Mutational analysis of a nanobody designed against EthD

The target is the ethyl tert-butyl ether degradation protein EthD from Nectriaceae, possibly a single domain of it.

Target sequence: MPANTTILYPKLRDDAWFDLDYYVSKHMALVADKWAPFGLLNWQVLKFVADDGHEPEYSIGAFCTWESLEGAKEAISSPESKIIFQDIVNFSSIKPLHMMATIEGGASVGQ

Starting nanobody, numbered sequentially: QVQLQESGGGLVQAGGSLRLSCAASGNTSIIKAMGWYRQAPGKEREFVAAIPNDGRTKYADSVKGRFTISRDNAKNTVYLQMNSLKPEDTAVYYCASVLLGYWGQGTQVTVSS

A model of the two together, with the target as the first chain:
Amino acid sequence: MPANTTILYPKLRDDAWFDLDYYVSKHMALVADKWAPFGLLNWQVLKFVADDGHEPEYSIGAFCTWESLEGAKEAISSPESKIIFQDIVNFSSIKPLHMMATIEGGASVGQ
Amino acid sequence: QVQLQESGGGLVQAGGSLRLSCAASGNTSIIKAMGWYRQAPGKEREFVAAIPNDGRTKYADSVKGRFTISRDNAKNTVYLQMNSLKPEDTAVYYCASVLLGYWGQGTQVTVSS
């Protein structure tokens, strides 16, 4: 049963920094390399934007799709994940939020 | 346990230079990245510069081209070279570990016009 993991980095304050280029080009490449054997299917990195003048509470999100929730749980608890979590200091001064989900539906809407 | 100690602050005229040091002691092997921050009176603390383990430096826009962060891993010390100082740079400067919550006590930098 396919699953999702969601990572959210809070809105940047004046005492925070985030290196998006490193995150997309280096960190997510490391993630894909280490987690593909556990069933990681794809990833997206989103930069959240203001809507009608309202700044979002989060700045950056990462959304991963997995073959199964069991694979995602195994990946996150594995020794391979240690190097992924240790890499965070290279691109972020802030801690992310982590959530896991089952995918309960989806469709393409025609054009 | 990690202890961080800043030094090198003081009074300097505008256009002058200072070099801040941040010496780490204790269980320093857990420190992967270090940063400098500053807080002026009546303002929120702001980011100044960071140096991750891979040596890629990051700077706040307000200090780019004037400040340089560096590290000496053998001495467990991080430096902030501050050139072309302006009165707006007046603040207490702190060093801190990235994501580990260790902070120094701060060193005062005062730039007179």

All structures and binding effects described here are inferred by computation, not observed in experiments.

The first mutant changes P to L at position 52 and R to I at position 56, both in the binder's CDR2. The predicted consequence is greatly weakened binding. P52 rests against target N90, while R56 forms a salt bridge with target D19 and contacts Y22. The mutant has no reliable pose, but isoleucine cannot replace that charge pair.

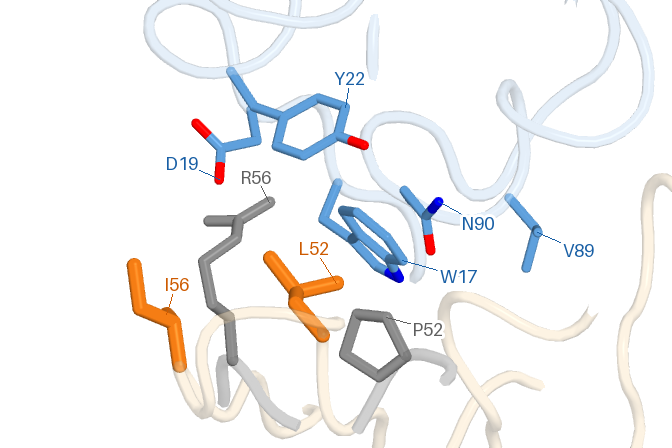
P to L at 52 and R to I at 56, with old side chains gray, new ones orange and target residues, including D19, Y22 and N90, blue. Here and below, any dashes link polar atoms that lie close in one sampled model; the description keeps to bonds found in a majority of the models.

What N to D at position 53 and L to W at position 99 are predicted to do to binding is weaken it sharply. N53 only grazes target N90, whereas L99 in CDR3 nestles among target I88, V89, S93, I94 and K95. Tryptophan may fit poorly there, although no dependable structure emerges.

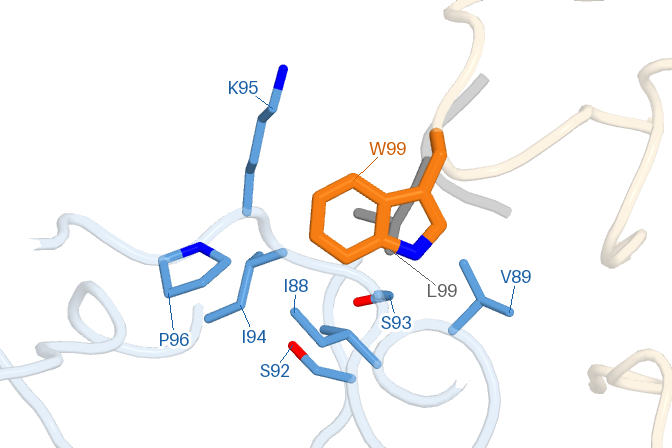
L to W at 99, beside target I88, V89 and I94.

Carrying P to H at position 52 and K to V at position 58, the nanobody is expected to bind far more weakly than the parent sequence, still the starting design. K58 in CDR2 lies against target W17 and D19. The new contacts are uncertain, but a second loss involving P52 suggests that its rigid ring matters.

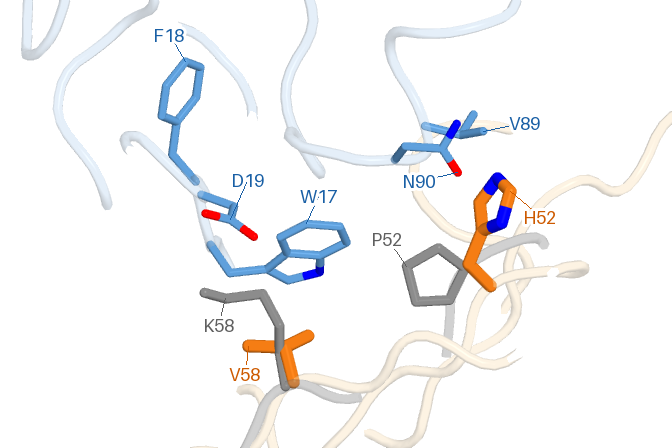
P to H at 52 and K to V at 58, overlaid on the parent pose near target W17, D19 and N90.

Relative to the parent sequence, K to Y at position 58 with V to I at position 98 is predicted to strongly disfavor complex formation. Both original residues touch target W17, and V98 in CDR3 also meets V89. Added bulk could crowd this area, though the mutant cannot be placed reliably.

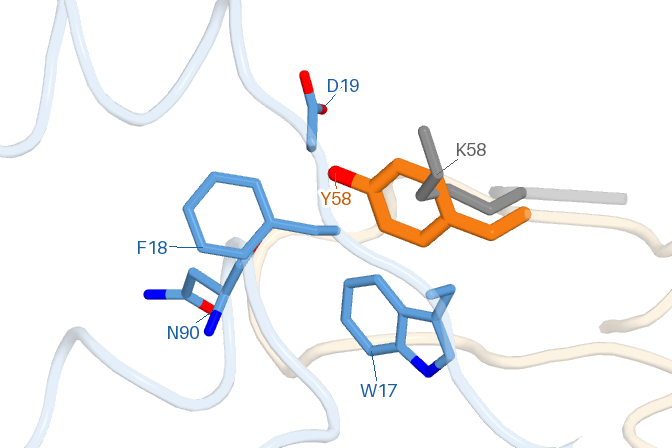
K to Y at 58, near target W17 and D19.

Once A to L at position 33 and D to G at position 54 are in the sequence, computed affinity is much lower. A33 in CDR1 sits against target V89, and D54 in CDR2 skims target Y22 and N90. Without a trustworthy pose, crowding by leucine and loosening of the loop by glycine are both plausible.

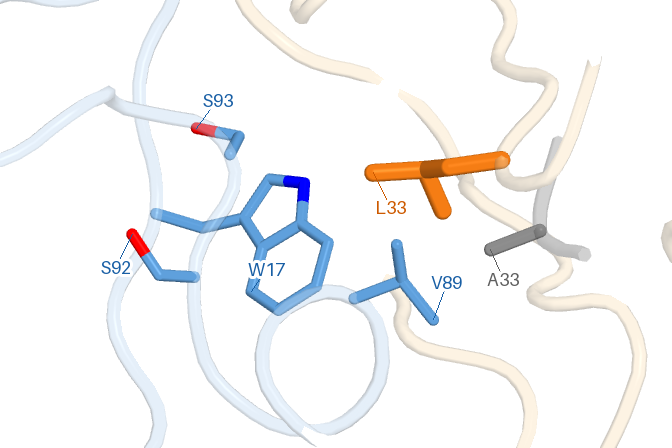
A to L at 33, near target W17 and V89.

For D to K at position 54 with L to V at position 99, the modelled consequence is severely weakened binding. The binding geometry is unresolved. Valine may be too short to fill the leucine's site around target V89 and I94, and the charge reversal may also contribute.

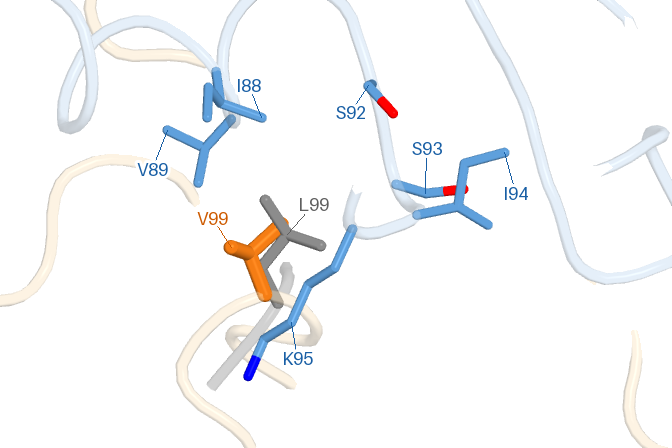
L to V at 99, beside target V89, S93 and I94.

What A to D at position 33 and D to L at position 54 do to predicted binding is leave it about as it is. D33 still touches target V89, and L54 lies against target N90 and hydrogen-bonds to it through its backbone. Binder R56 gains a salt bridge with target D21, but packing against target D15, W17 and Y22 diminishes, perhaps cancelling the gains. The parent sequence is retained.

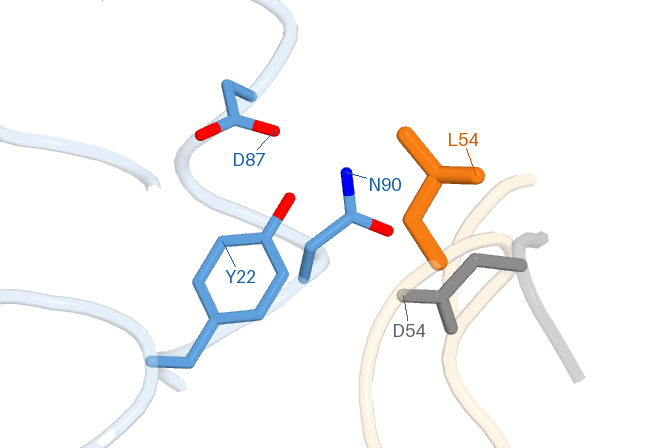
D to L at 54, near target Y22 and N90.

Carrying D to M at position 54 and K to I at position 58, the nanobody is predicted to bind more strongly, and it becomes the parent sequence. M54 adds packing and a backbone hydrogen bond to target N90, although R56 leaves target Y22. I58 keeps the contacts with target W17 and D19, and its nonpolar branches may suit the tryptophan ring better than lysine does. This mutant does not separate the two effects.

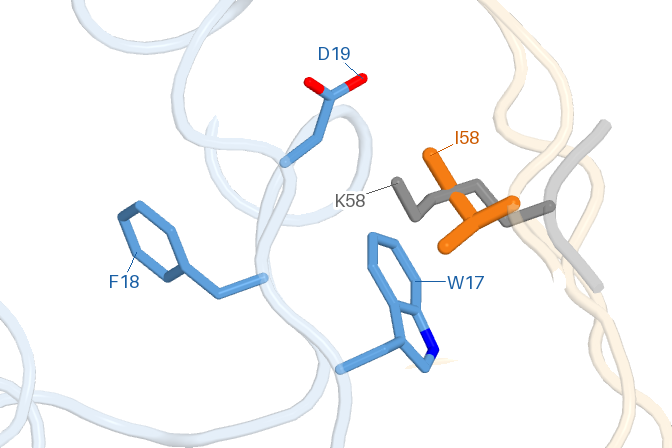
K to I at 58, beside target W17, F18 and D19.

Relative to this new parent sequence, A to P at position 50 with L to R at position 99 appears in the model to heavily disfavor complex formation. A50 in CDR2 contacts target W17. No convincing pose results, but proline could distort the strand, and arginine would bring charge to the nonpolar target residues V89 and I94.

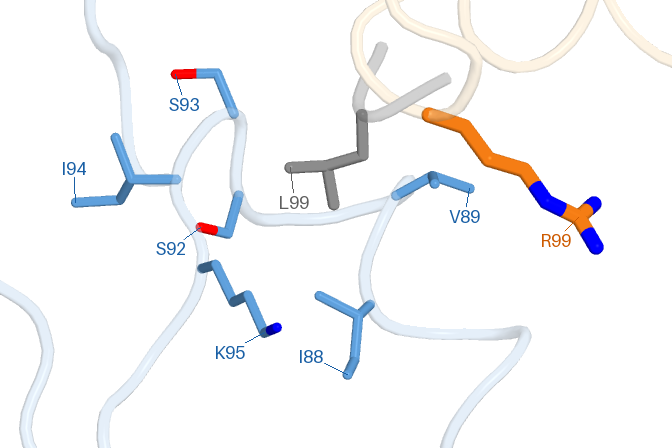
L to R at 99, overlaid on the parent pose near target V89, I94 and K95.

Once V to I at position 98 and L to S at position 99 are introduced, affinity is expected to be far lower. V98 only brushes target S93 in this parent, while L99 covers target V89, S93 and I94. Small, polar serine probably forfeits that packing, though the new contacts cannot be assigned.

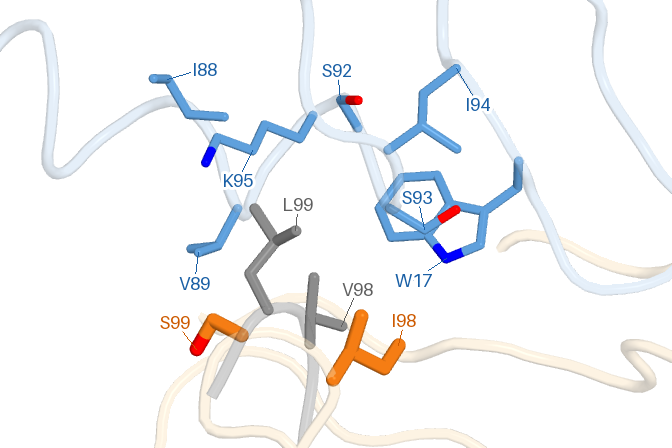
V to I at 98 and L to S at 99, near target V89, S93 and I94.

The next mutant combines M to D at position 54, a reversion, with V to P at position 98. The predicted consequence is strengthened binding, and both mutations enter the parent sequence. D54 keeps the backbone hydrogen bond to target N90 without the packing. Binder R56 regains target Y22 and bonds to the N90 backbone, while I58 loses contact with target D19. P98, like valine, scarcely reaches target S93, so any benefit from it may lie in stiffening CDR3.

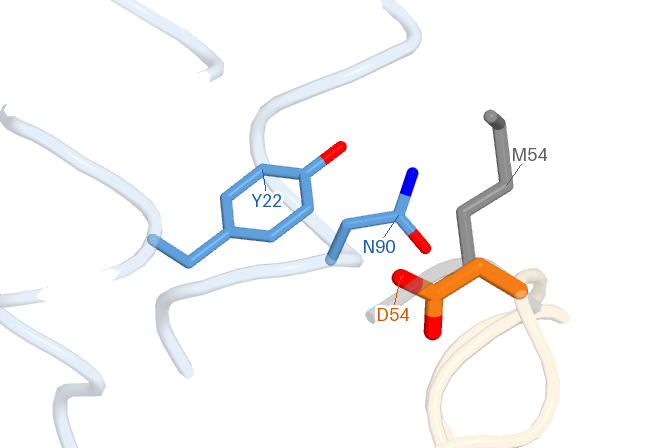
M to D at 54, near target Y22 and N90.

What N to S at position 53 and R to Y at position 56 do to computed binding is weaken it greatly. In the parent, both residues hydrogen-bond to target N90, N53 through its own backbone. The mutant's placement is uncertain, but tyrosine, like isoleucine earlier, lacks the charge to pair with target D19.

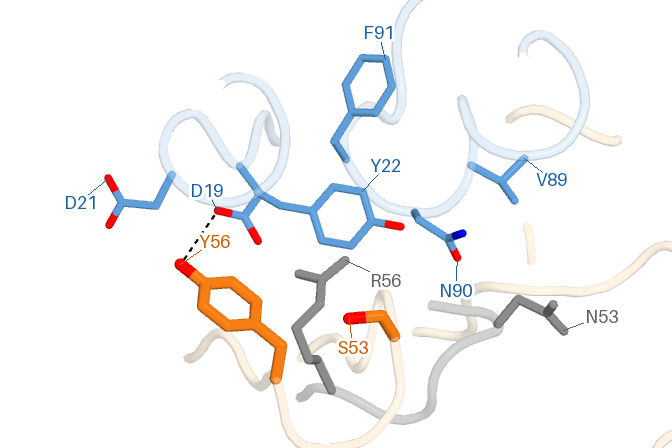
N to S at 53 and R to Y at 56, near target D19, Y22 and N90.

Carrying A to Y at position 33 and P to R at position 98, the nanobody is predicted to be a much weaker binder than the parent sequence. Y33 still meets target V89, and R98 adds a salt bridge with target D15 and hydrogen bonds to the D15 and S93 backbones. Binder Y37 loses its hydrogen bond to target W17, but the contacts alone do not explain so large a decline.

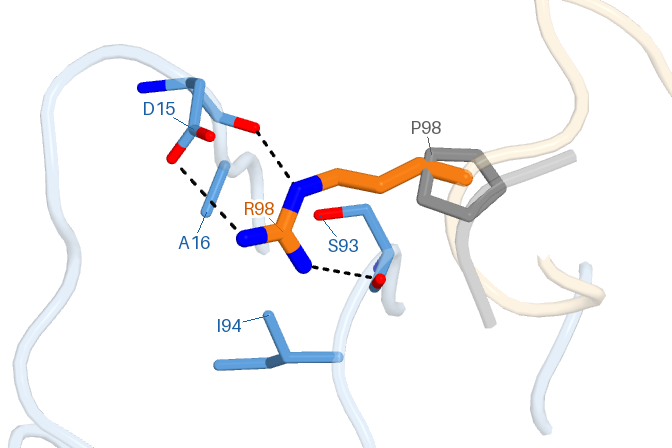
P to R at 98, near target D15, A16 and S93.

Relative to the parent sequence, P to W at position 52 with N to V at position 53 is computed to strongly disfavor association. Both original residues engage target N90. No credible pose is found, and tryptophan, like leucine and histidine, may be too large or may fail to preserve the loop's shape.

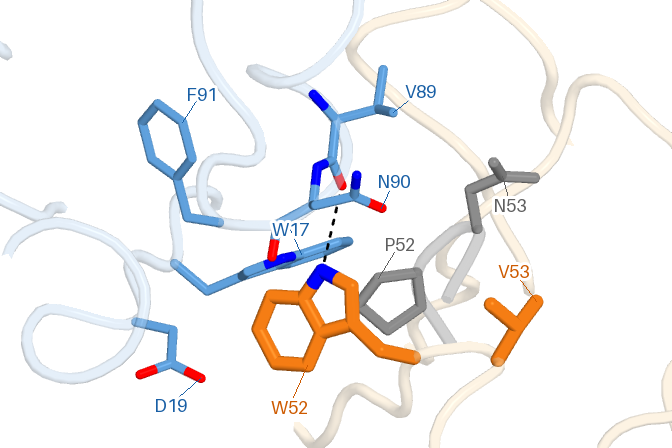
P to W at 52 and N to V at 53, near target V89, N90 and F91.

Once D to N at position 54 and P to Q at position 98 are present, modelled affinity is far lower. N54 contacts target Y22 and bonds to the N90 backbone, and Q98 bonds to target D15 and S93. However, binder N53 and R56 lose their hydrogen bonds to N90, and binder R45 its packing against D15. The new interactions may displace more valuable ones.

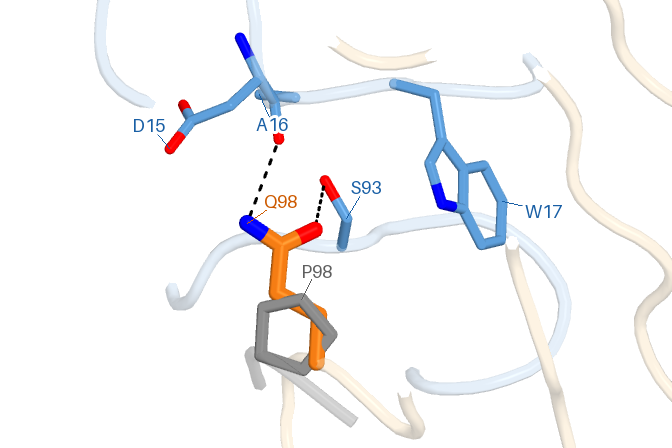
P to Q at 98, near target D15, W17 and S93.

For A to N at position 50 with I to N at position 58, the expected consequence is weakened binding. Both asparagines still touch target W17, but polar amides probably suit its ring less well. Binder Y37 and D54 lose their hydrogen bonds to target W17 and N90, respectively, although P98 gains packing against target S93.

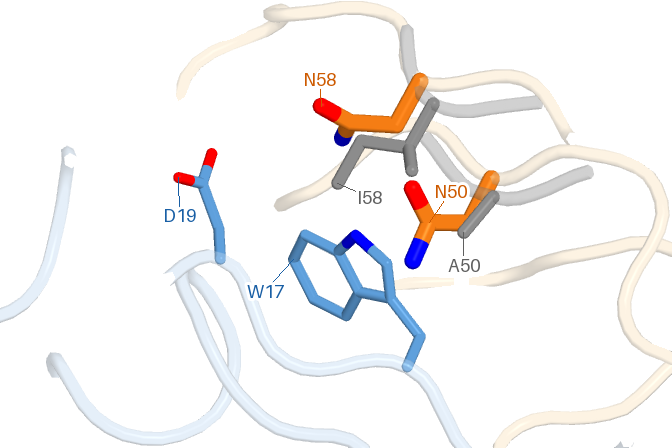
A to N at 50 and I to N at 58, beside target W17 and D19.

What I to V at position 31 and A to T at position 50 are predicted to do to binding is strengthen it, and this mutant becomes the parent sequence. Position 31 in CDR1 makes no persistent target contact with either residue. T50 stays against target W17, and I58 regains target D19. Threonine may fill the space beside W17 more snugly, though an indirect effect of V31 cannot be excluded.

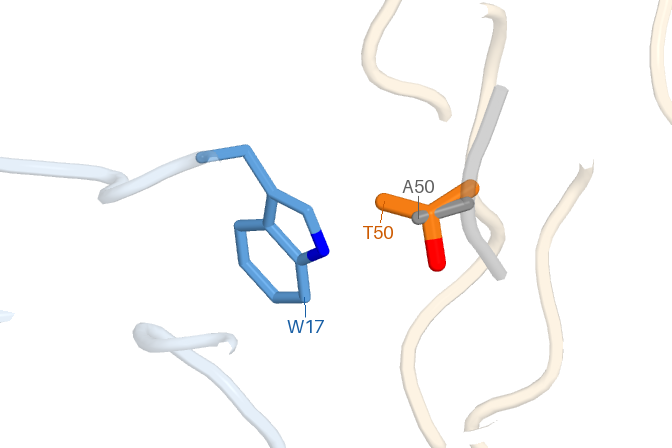
A to T at 50, beside target W17.

Carrying A to N at position 33 and D to M at position 54, the nanobody is expected to bind more weakly than the parent sequence. N33 retains target V89. Where D54 now only grazes target Y22 and N90, M54 presses against both and makes a backbone hydrogen bond to N90. Binder R56 loses its contacts with those same residues, suggesting competition in this background.

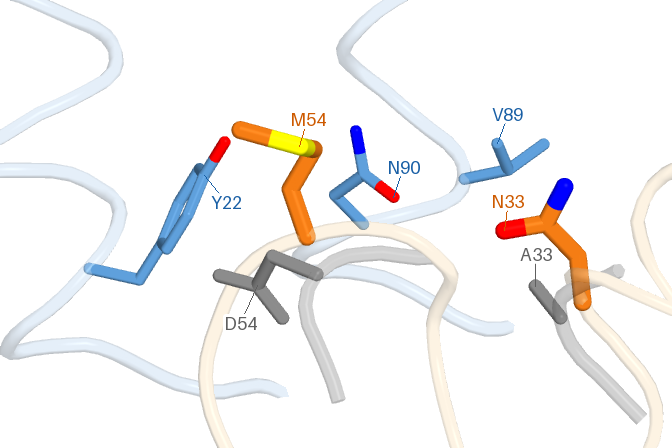
A to N at 33 and D to M at 54, near target Y22, V89 and N90.

The best design carries I to V at position 31, A to T at position 50, K to I at position 58 and V to P at position 98. It is predicted to bind far better than the starting nanobody, with a confidently modelled interface.

Final sequence: QVQLQESGGGLVQAGGSLRLSCAASGNTSIVKAMGWYRQAPGKEREFVATIPNDGRTIYADSVKGRFTISRDNAKNTVYLQMNSLKPEDTAVYYCASPLLGYWGQGTQVTVSS

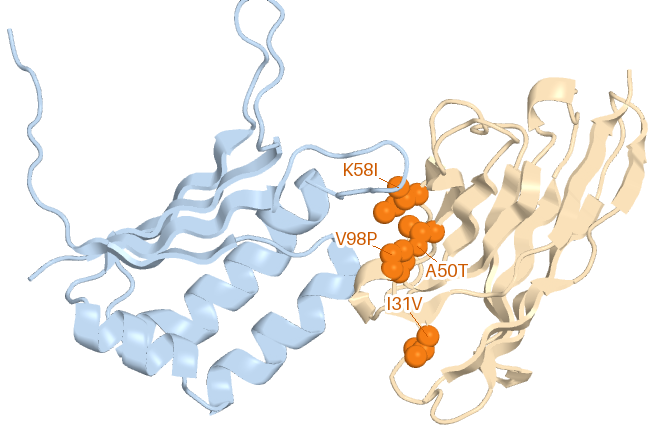
The final complex, with the target pale blue, the binder pale orange and side chains that differ from the start as orange spheres.

Overall, the predictions favor a binder that holds two target stretches, D14 to Y22 and I88 to K95. On the first, the unmutated framework supplies a backbone hydrogen bond from F47 to target D14, a salt bridge from R45 to target D15 and a hydrogen bond from Y37 to target W17. Compact, branched side chains, threonine at 50 and isoleucine at 58, suit W17, while arginine at 56 links target D19, Y22 and N90. On the second stretch, the models favor leucine at 99 and alanine at 33 against target V89, supported by binder L100, with P52 and N53 holding target N90. Aspartate at 54 and proline at 98 belong to the best combination despite little direct contact.

Because every mutant contains two mutations, individual preferences remain inferences. With that limit, the predictions argue against replacing P52, R56 or L99, placing amides at 50 and 58, adding a large side chain at 33 or a long polar one at 98, and gaining new contacts at the cost of the existing hydrogen bonds to target W17 and N90.